# Refining a nanobody against an ester cyclase

Target, an ester cyclase from Microbacteriaceae: MATEITEGGQATLEARDRMRDTDLPLNERFTDDFTDHDPAEGQPADGSGIAWFWEQFGKSFSDLDRDVIETIATPTKIITVMNLSGTHTGDFMGHAPTGKRFTVRNVQVIGYRDGKASDRWGSTDQVGILQQLGLI

Starting nanobody: EVQLVESGGGLVQPGGSLTLSCAASGFTISSYFMAWYRQAPGKKRELVAGVHPDGSIYYMDSVKGRFTISRDNAKNSVYLQMNSLRAEDTAVYYCAAEGYGEDITKYWGQGTLVTVSS

Here is the predicted structure of the unmutated complex.
Amino acid sequence: MATEITEGGQATLEARDRMRDTDLPLNERFTDDFTDHDPAEGQPADGSGIAWFWEQFGKSFSDLDRDVIETIATPTKIITVMNLSGTHTGDFMGHAPTGKRFTVRNVQVIGYRDGKASDRWGSTDQVGILQQLGLI
Amino acid sequence: EVQLVESGGGLVQPGGSLTLSCAASGFTISSYFMAWYRQAPGKKRELVAGVHPDGSIYYMDSVKGRFTISRDNAKNSVYLQMNSLRAEDTAVYYCAAEGYGEDITKYWGQGTLVTVSS
Repeated sequence: MATEITEGGQATLEARDRMRDTDLPLNERFTDDFTDHDPAEGQPADGSGIAWFWEQFGKSFSDLDRDVIETIATPTKIITVMNLSGTHTGDFMGHAPTGKRFTVRNVQVIGYRDGKASDRWGSTDQVGILQQLGLI
Repeated sequence: EVQLVESGGGLVQPGGSLTLSCAASGFTISSYFMAWYRQAPGKKRELVAGVHPDGSIYYMDSVKGRFTISRDNAKNSVYLQMNSLRAEDTAVYYCAAEGYGEDITKYWGQGTLVTVSS
């Protein structure tokens, strides 16, 4: 695990800590115009959508592992590169659980403004998940 | 202090039954995927059965119809009823609690030995 902090990036890491603090209301963690540019189907449009996604993901997969390879913190963005793993123990995209385990790359960029999360971009290798589970 | 404590292991003849219990303390199991794993000597640990917070259940193929997992959130406990035991079920059985959603916390018990032998 490696973290690269550019000048001004420490304040952005502090904003990420606030974004992750579920004891705080959404309007203290996310800007009013927060936008997830890569939402999952059915994902709520506001900042609650990130937690909603992981809740749905946890219905399909257990023994989740998020192995962060790289974190880059700039004054406005945090980029996270990770390997995401899980065991297929629940229904996923209409497929009955197989008991197989996947490991795929995930990249996420969260933008911050005024100490709050303002934007999210993210990509998960979903085709890789389906292939490793033997579903395609 | 978080703990998962397994009990109920032992020696049983083929075709017999055992009930494993796992009592959790230091956290509440209601939001966790609760699972039983097993590991035989020289083998990889494998997931036997698990129950999601929403009640949906997974079983590995070789135990379907013979094993039943259940959770009791009020007693903070999870159980594995093992029927029609076979020699290949011999292993140390581990209780595990795995976080749900954004929580990827994992807790492990110390294990309880099940030996199926004539």

Numbering is sequential along each chain. Initially, the binder's CDR3 loop meets a helical stretch of the target (A51 to K59) and target D63, L64 and R66, while CDR1 and CDR2 gather around target T89.

Every structure, gain, loss and neutral result here is computed, not measured. Substitutions are always in the binder, and each round is compared with the baseline, the best design so far.

## Round 1

Q: H52 hydrogen-bonds to target T89, while E102 touches target A51, W54 and R66. What does H52→N/E102→L do?

A: The pair is predicted to be very harmful, and no reliable pose emerges. The shorter asparagine may miss histidine's hydrogen bonds, but either substitution could be responsible.

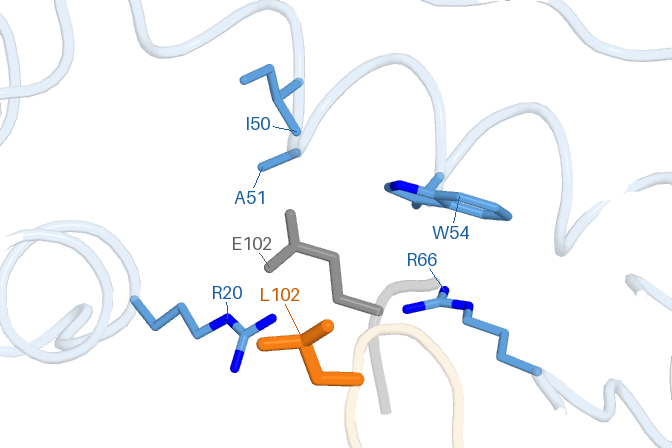
E102→L overlaid on the baseline pose, with the old side chain gray, the new one orange, and target residues including A51, W54 and R66 blue. These views use one predicted model apiece and draw its polar contacts as dashes; the text follows the consensus of the predictions, so the two can differ.

## Round 2

Q: F33 rests against target S62 and T89, and Y100 against target E55, G58 and K59. How does F33→I/Y100→H fare?

A: It is expected to reduce affinity sharply. The binder cannot be placed with confidence, perhaps because both smaller side chains cover less surface.

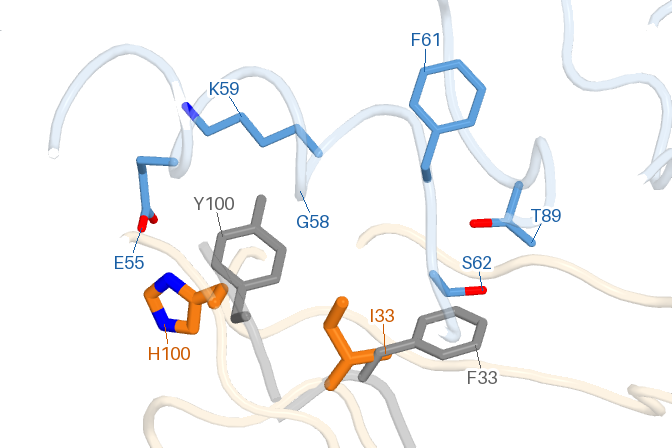
F33→I/Y100→H with target E55, G58, K59, S62 and T89.

## Round 3

Q: Y58 lies on target T89, P97 and G99, and Y100 on the target helix. What follows from Y58→D/Y100→E?

A: The predicted effect is strongly negative, with no dependable pose. Carboxylates are costly to bury and probably cannot replace aromatic packing.

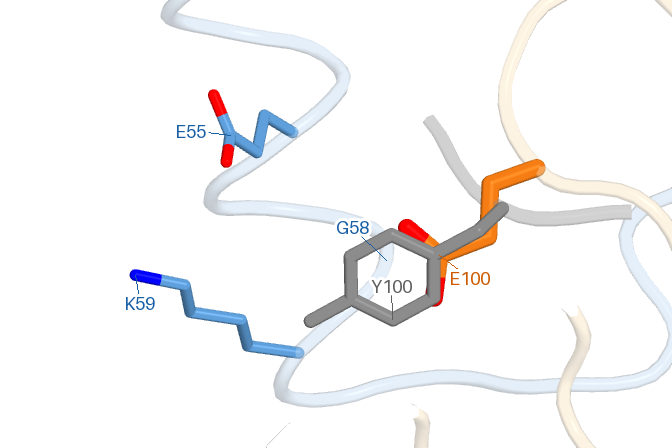
Y100→E overlaid on the baseline pose, with target E55, G58 and K59.

## Round 4

Q: With H52 bonded to target T89 and E102 against target A51 and W54, what about H52→Q/E102→A?

A: This is predicted to be very harmful too, leaving the binding mode uncertain. Glutamine may not reproduce histidine's geometry, and alanine offers little packing surface.

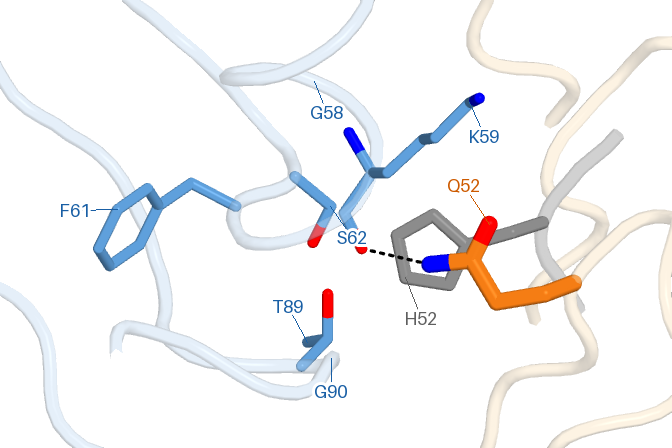
H52→Q with target K59, S62, T89 and G90.

## Round 5

Q: D54 has no stable contact, while Y100 touches target E55, G58 and K59. What does D54→Y/Y100→E bring?

A: The predicted effect is strongly negative. Y54 reaches target K59, but E100 keeps only target G58, and CDR2 loses some packing on target T89 and P97. The added ring apparently cannot compensate.

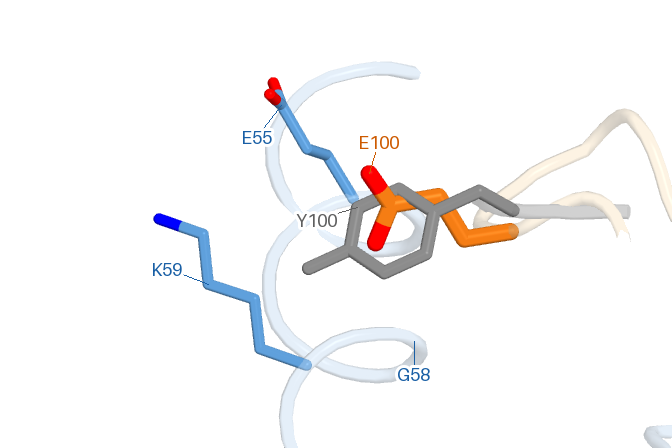
Y100→E with target E55, G58 and K59.

## Round 6

Q: I29 has no lasting contact, Y58 covers target T89, P97 and G99, and E102 meets target A51, W54 and R66. How does I29→V/Y58→F/E102→Y compare?

A: It is predicted to be harmless but no improvement, so the baseline stays. F58 keeps the same partners, suggesting the hydroxyl is dispensable. Y102 touches target I50 and A51, giving up target W54 and R66.

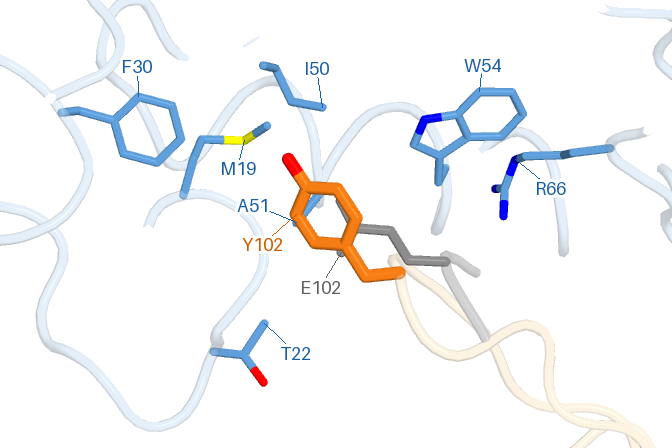
E102→Y with target I50, A51, W54 and R66.

## Round 7

Q: Y58 again starts by target T89 and E102 by target A51, while T105 has no regular partner. What does Y58→F/E102→Y/T105→I do?

A: It is expected to enhance affinity and becomes the baseline. Y102 nestles among target M19, R20, T22, F30, I50 and A51, hydrogen-bonding to the backbone of target G47. Y100 trades target K59 for W54, and binder framework residue Y37 meets target D63.

Filling that partly hydrophobic pocket plausibly helps. Yet round 6 also had Y102, and I105 makes no stable contact, so the contacts do not explain why the ring sits differently.

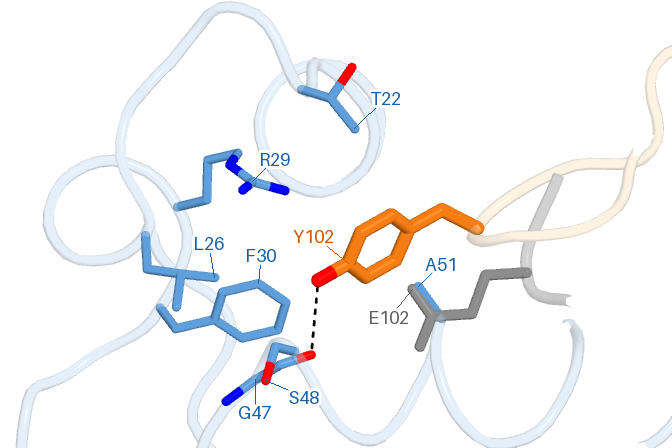
E102→Y with target T22, F30, G47 and A51, the old binder overlaid on the new pose.

## Round 8

Q: Neither I29 nor S31, both in CDR1, touches the target consistently. What comes of I29→V/S31→D?

A: The pair is predicted to be helpful and is carried forward. Neither new residue gains a steady partner, and H52 loses a hydrogen bond to the backbone of target G58. The contacts leave this gain unexplained.

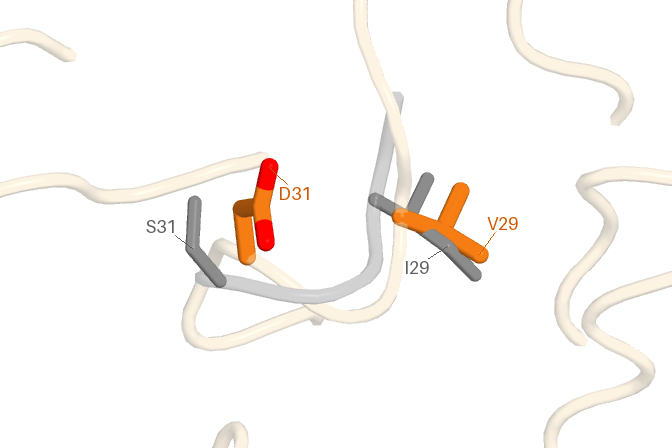
I29→V/S31→D, with no target residue near enough to draw.

## Round 9

Q: P53 and I57, in CDR2, also lack steady contacts. What about P53→E/I57→L?

A: The predicted effect is neutral, and the baseline stands. E53 finds no partner and L57 only grazes target T89, probably too little to matter.

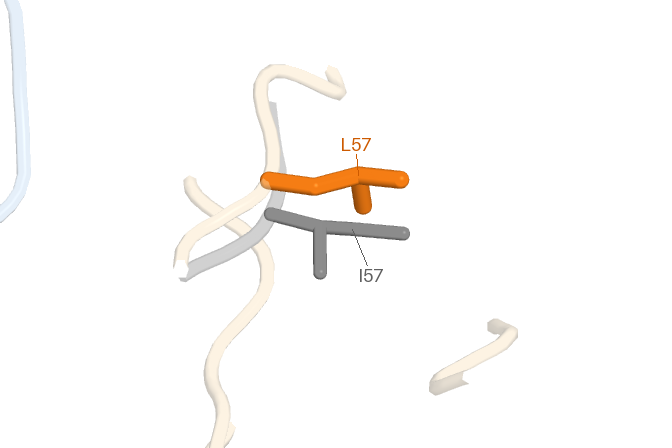
I57→L, with no target residue near enough to draw.

## Round 10

Q: H52 touches target K59 and T89, Y102 fills the pocket, and D103 forms a salt bridge with target R66. How does H52→Y/Y102→E/D103→G fare?

A: It is expected to reduce affinity greatly. The pose shifts, and although Y52 hydrogen-bonds to target K59 and T89, E102 and G103 hold nothing steadily. Losing both CDR3 anchors is a likely cause.

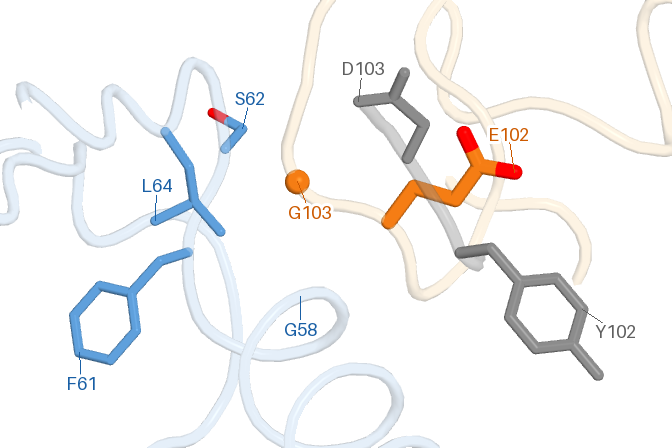
Y102→E/D103→G with target G58, F61, S62 and L64, the old binder overlaid on the new pose.

## Round 11

Q: F58 covers target T89 and G99, D103 pairs with target R66, and I104 lies along target L64 to R66. What does F58→N/D103→E/I104→E do?

A: The trio is predicted to be very harmful. N58 keeps only target T89, and E103 exchanges the salt bridge for packing on target R20. E104 hydrogen-bonds to the backbone of target R66 but sits near target D65, which may repel it.

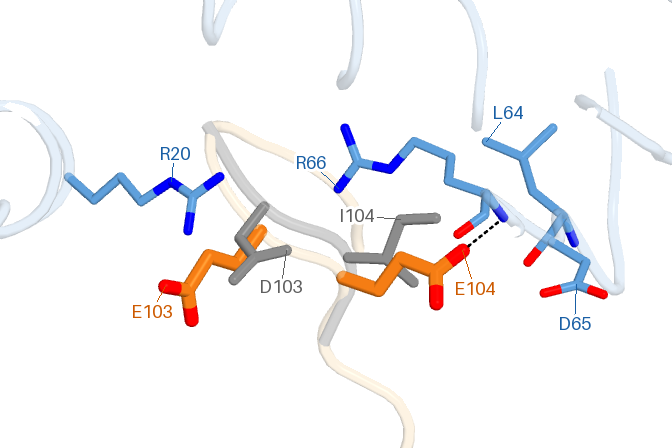
D103→E/I104→E with target R20, L64, D65 and R66.

## Round 12

Q: Y100 touches target W54, G58 and L64, Y102 occupies the pocket, and K106 forms a salt bridge with target D63. What follows from Y100→R/Y102→T/K106→V?

A: The predicted effect is strongly negative, and no trustworthy pose remains. Removing two rings and a charge pair together probably strips away too much.

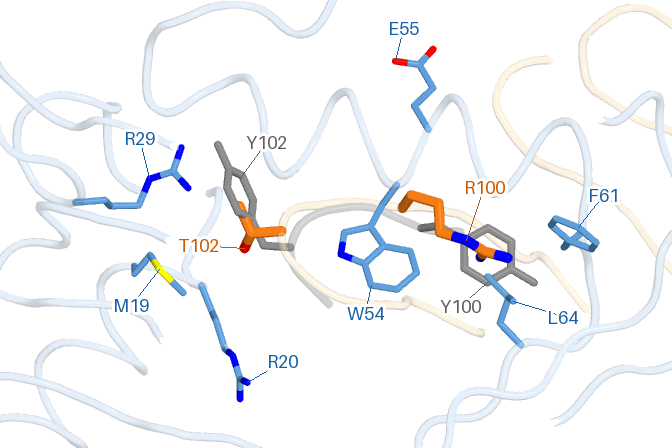
Y100→R/Y102→T with target M19, R20, W54 and L64.

## Round 13

Q: D31 has no stable partner, F58 meets target T89 and G99, and Y102 sits in the pocket. What happens when D31→S/F58→Y/Y102→E restores their starting residues?

A: This is expected to reduce affinity substantially. Y58 regains target P97 and E102 forms a salt bridge with target R29, but most pocket contacts vanish and Y100 leaves target W54. The charge pair seems a poor exchange for the ring, though its role is not isolated.

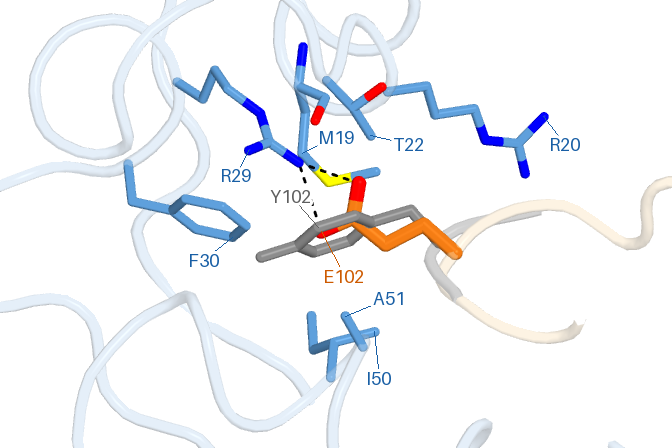
Y102→E with target M19, R29, F30 and A51.

## Round 14

Q: F33 touches target S62, G101 skims target I50, A51, W54 and R66, and Y102 bonds to target G47. How does F33→Y/G101→E/Y102→F compare?

A: It is predicted to be very harmful. Y33 keeps its partner and E101 makes only glancing contacts. F102 stays in the pocket but loses target F30 and the G47 bond, while Y100 loses target W54. Despite new contacts elsewhere, losing the hydroxyl or glycine's flexibility may be costly.

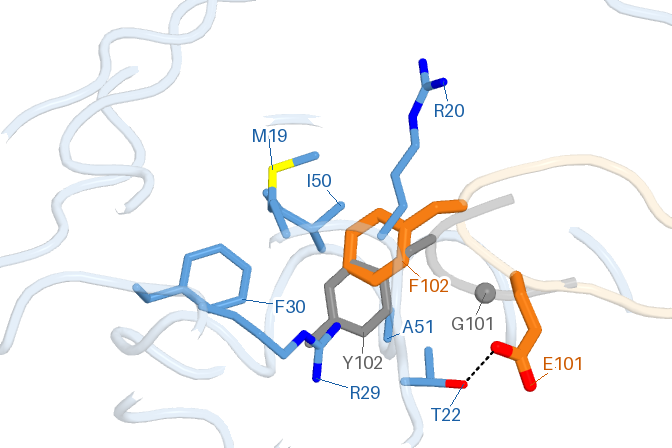
G101→E/Y102→F with target M19, R20, T22, F30 and I50.

## Round 15

Q: F58 rests on target T89 and G99, and E98 hydrogen-bonds to the backbone of target D63, close to its negative side chain. What does F58→T/E98→K bring?

A: The predicted effect is strongly negative, with no reliable pose. Lysine looks complementary to the aspartate, but losing the backbone bond or the ring at 58 could outweigh any attraction.

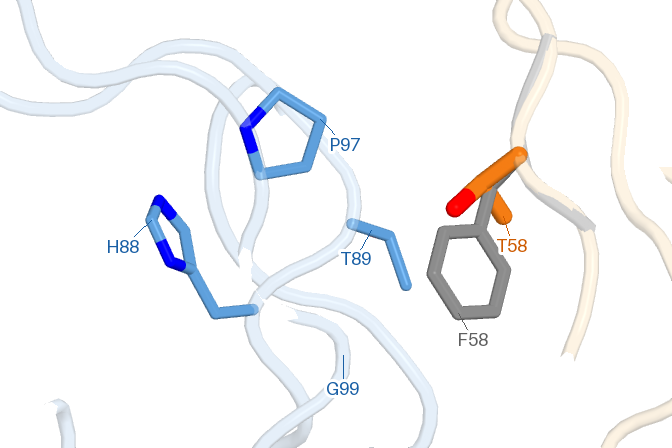
F58→T overlaid on the baseline pose, with target H88, T89, P97 and G99.

## Round 16

Q: H52 hydrogen-bonds to target T89, and both E98 and Y100 to the backbone of target D63. What about H52→Y/E98→R/Y100→V?

A: The combination is expected to reduce affinity sharply, and the binder's placement is uncertain. It may disturb the hydrogen bonds of two loops at once.

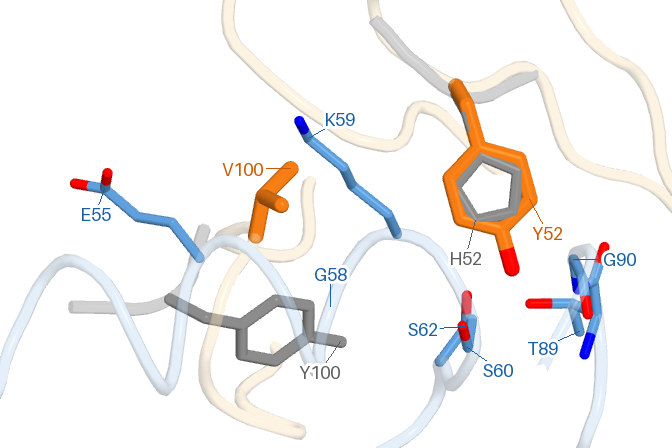
H52→Y/Y100→V overlaid on the baseline pose, with target G58, K59, S62 and T89.

## Round 17

Q: F33 lies against target S62, and F58 against target T89 and G99. What does F33→L/F58→Q do?

A: The pair is predicted to be very harmful. L33 merely brushes target G58. Q58 bonds to the backbone of target T89 and binder D54 pairs with target K59, but H52 and Y100 lose their hydrogen bonds. The two rings may help position those residues.

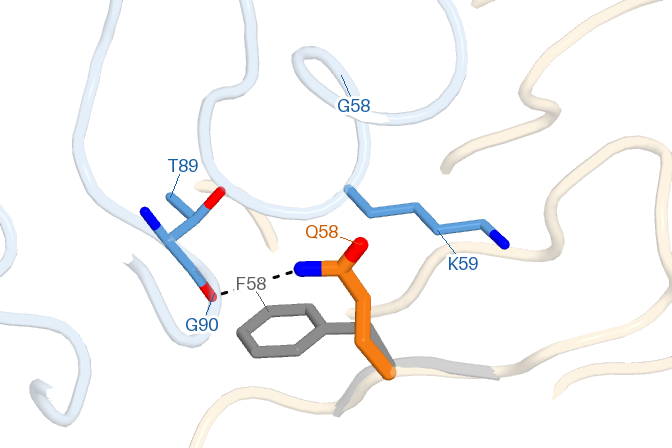
F58→Q with target G58, K59, T89 and G90, the old binder overlaid on the new pose.

## Round 18

Q: Y102 fills the pocket, while D103 and K106 pair with target R66 and D63 respectively. How does Y102→H/D103→Y/K106→Y fare?

A: The predicted effect is strongly negative. H102 only grazes target W54, and Y103 target R66, while Y106 retains a bond to the backbone of target L64. The vacated pocket and two lost salt bridges are likely reasons.

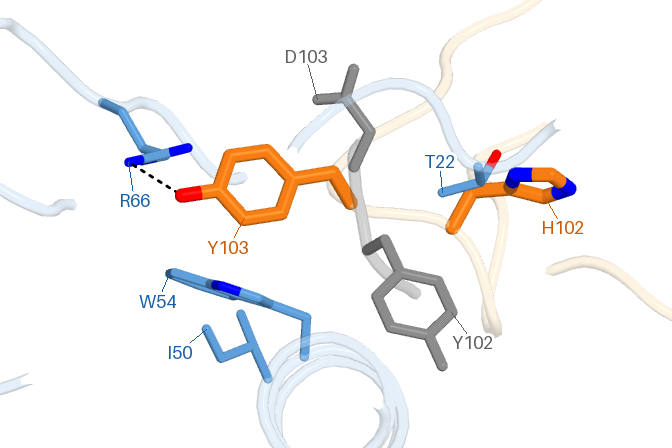
Y102→H/D103→Y with target T22, I50, W54 and R66, the old binder overlaid on the new pose.

## The resulting design

The best design comes from round 8, carries I29→V/S31→D/Y58→F/E102→Y/T105→I, and is predicted to be far better than the start, with a confidently modelled interface.

Final nanobody: EVQLVESGGGLVQPGGSLTLSCAASGFTVSDYFMAWYRQAPGKKRELVAGVHPDGSIFYMDSVKGRFTISRDNAKNSVYLQMNSLRAEDTAVYYCAAEGYGYDIIKYWGQGTLVTVSS

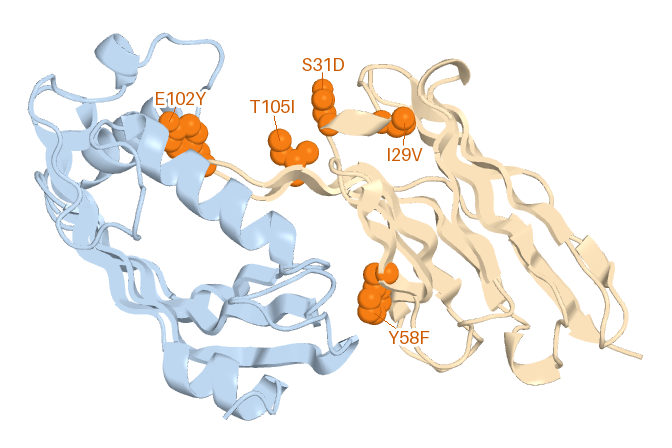
The final complex, with the target pale blue, the binder pale orange and the substituted side chains as orange spheres.

## What this target wants

Substitutions always came in groups, so preferences at single positions are inferences. In CDR3, the predictions favor tyrosine at 102, with its ring in the pocket and a hydrogen bond to target G47, and tyrosine at 100 against target W54, G58 and L64, with glycine between them. Hydrophobic I104 lies along target L64 to R66, D103 and K106 pair with target R66 and D63, and E98 bonds to the backbone of target D63.

Elsewhere, they favor histidine at 52 for hydrogen bonds to target T89, flanked by aromatic rings at 33 and 58. They disfavor combinations that replace interface rings with small or charged side chains, break the salt bridges, or put an acid beside target D65.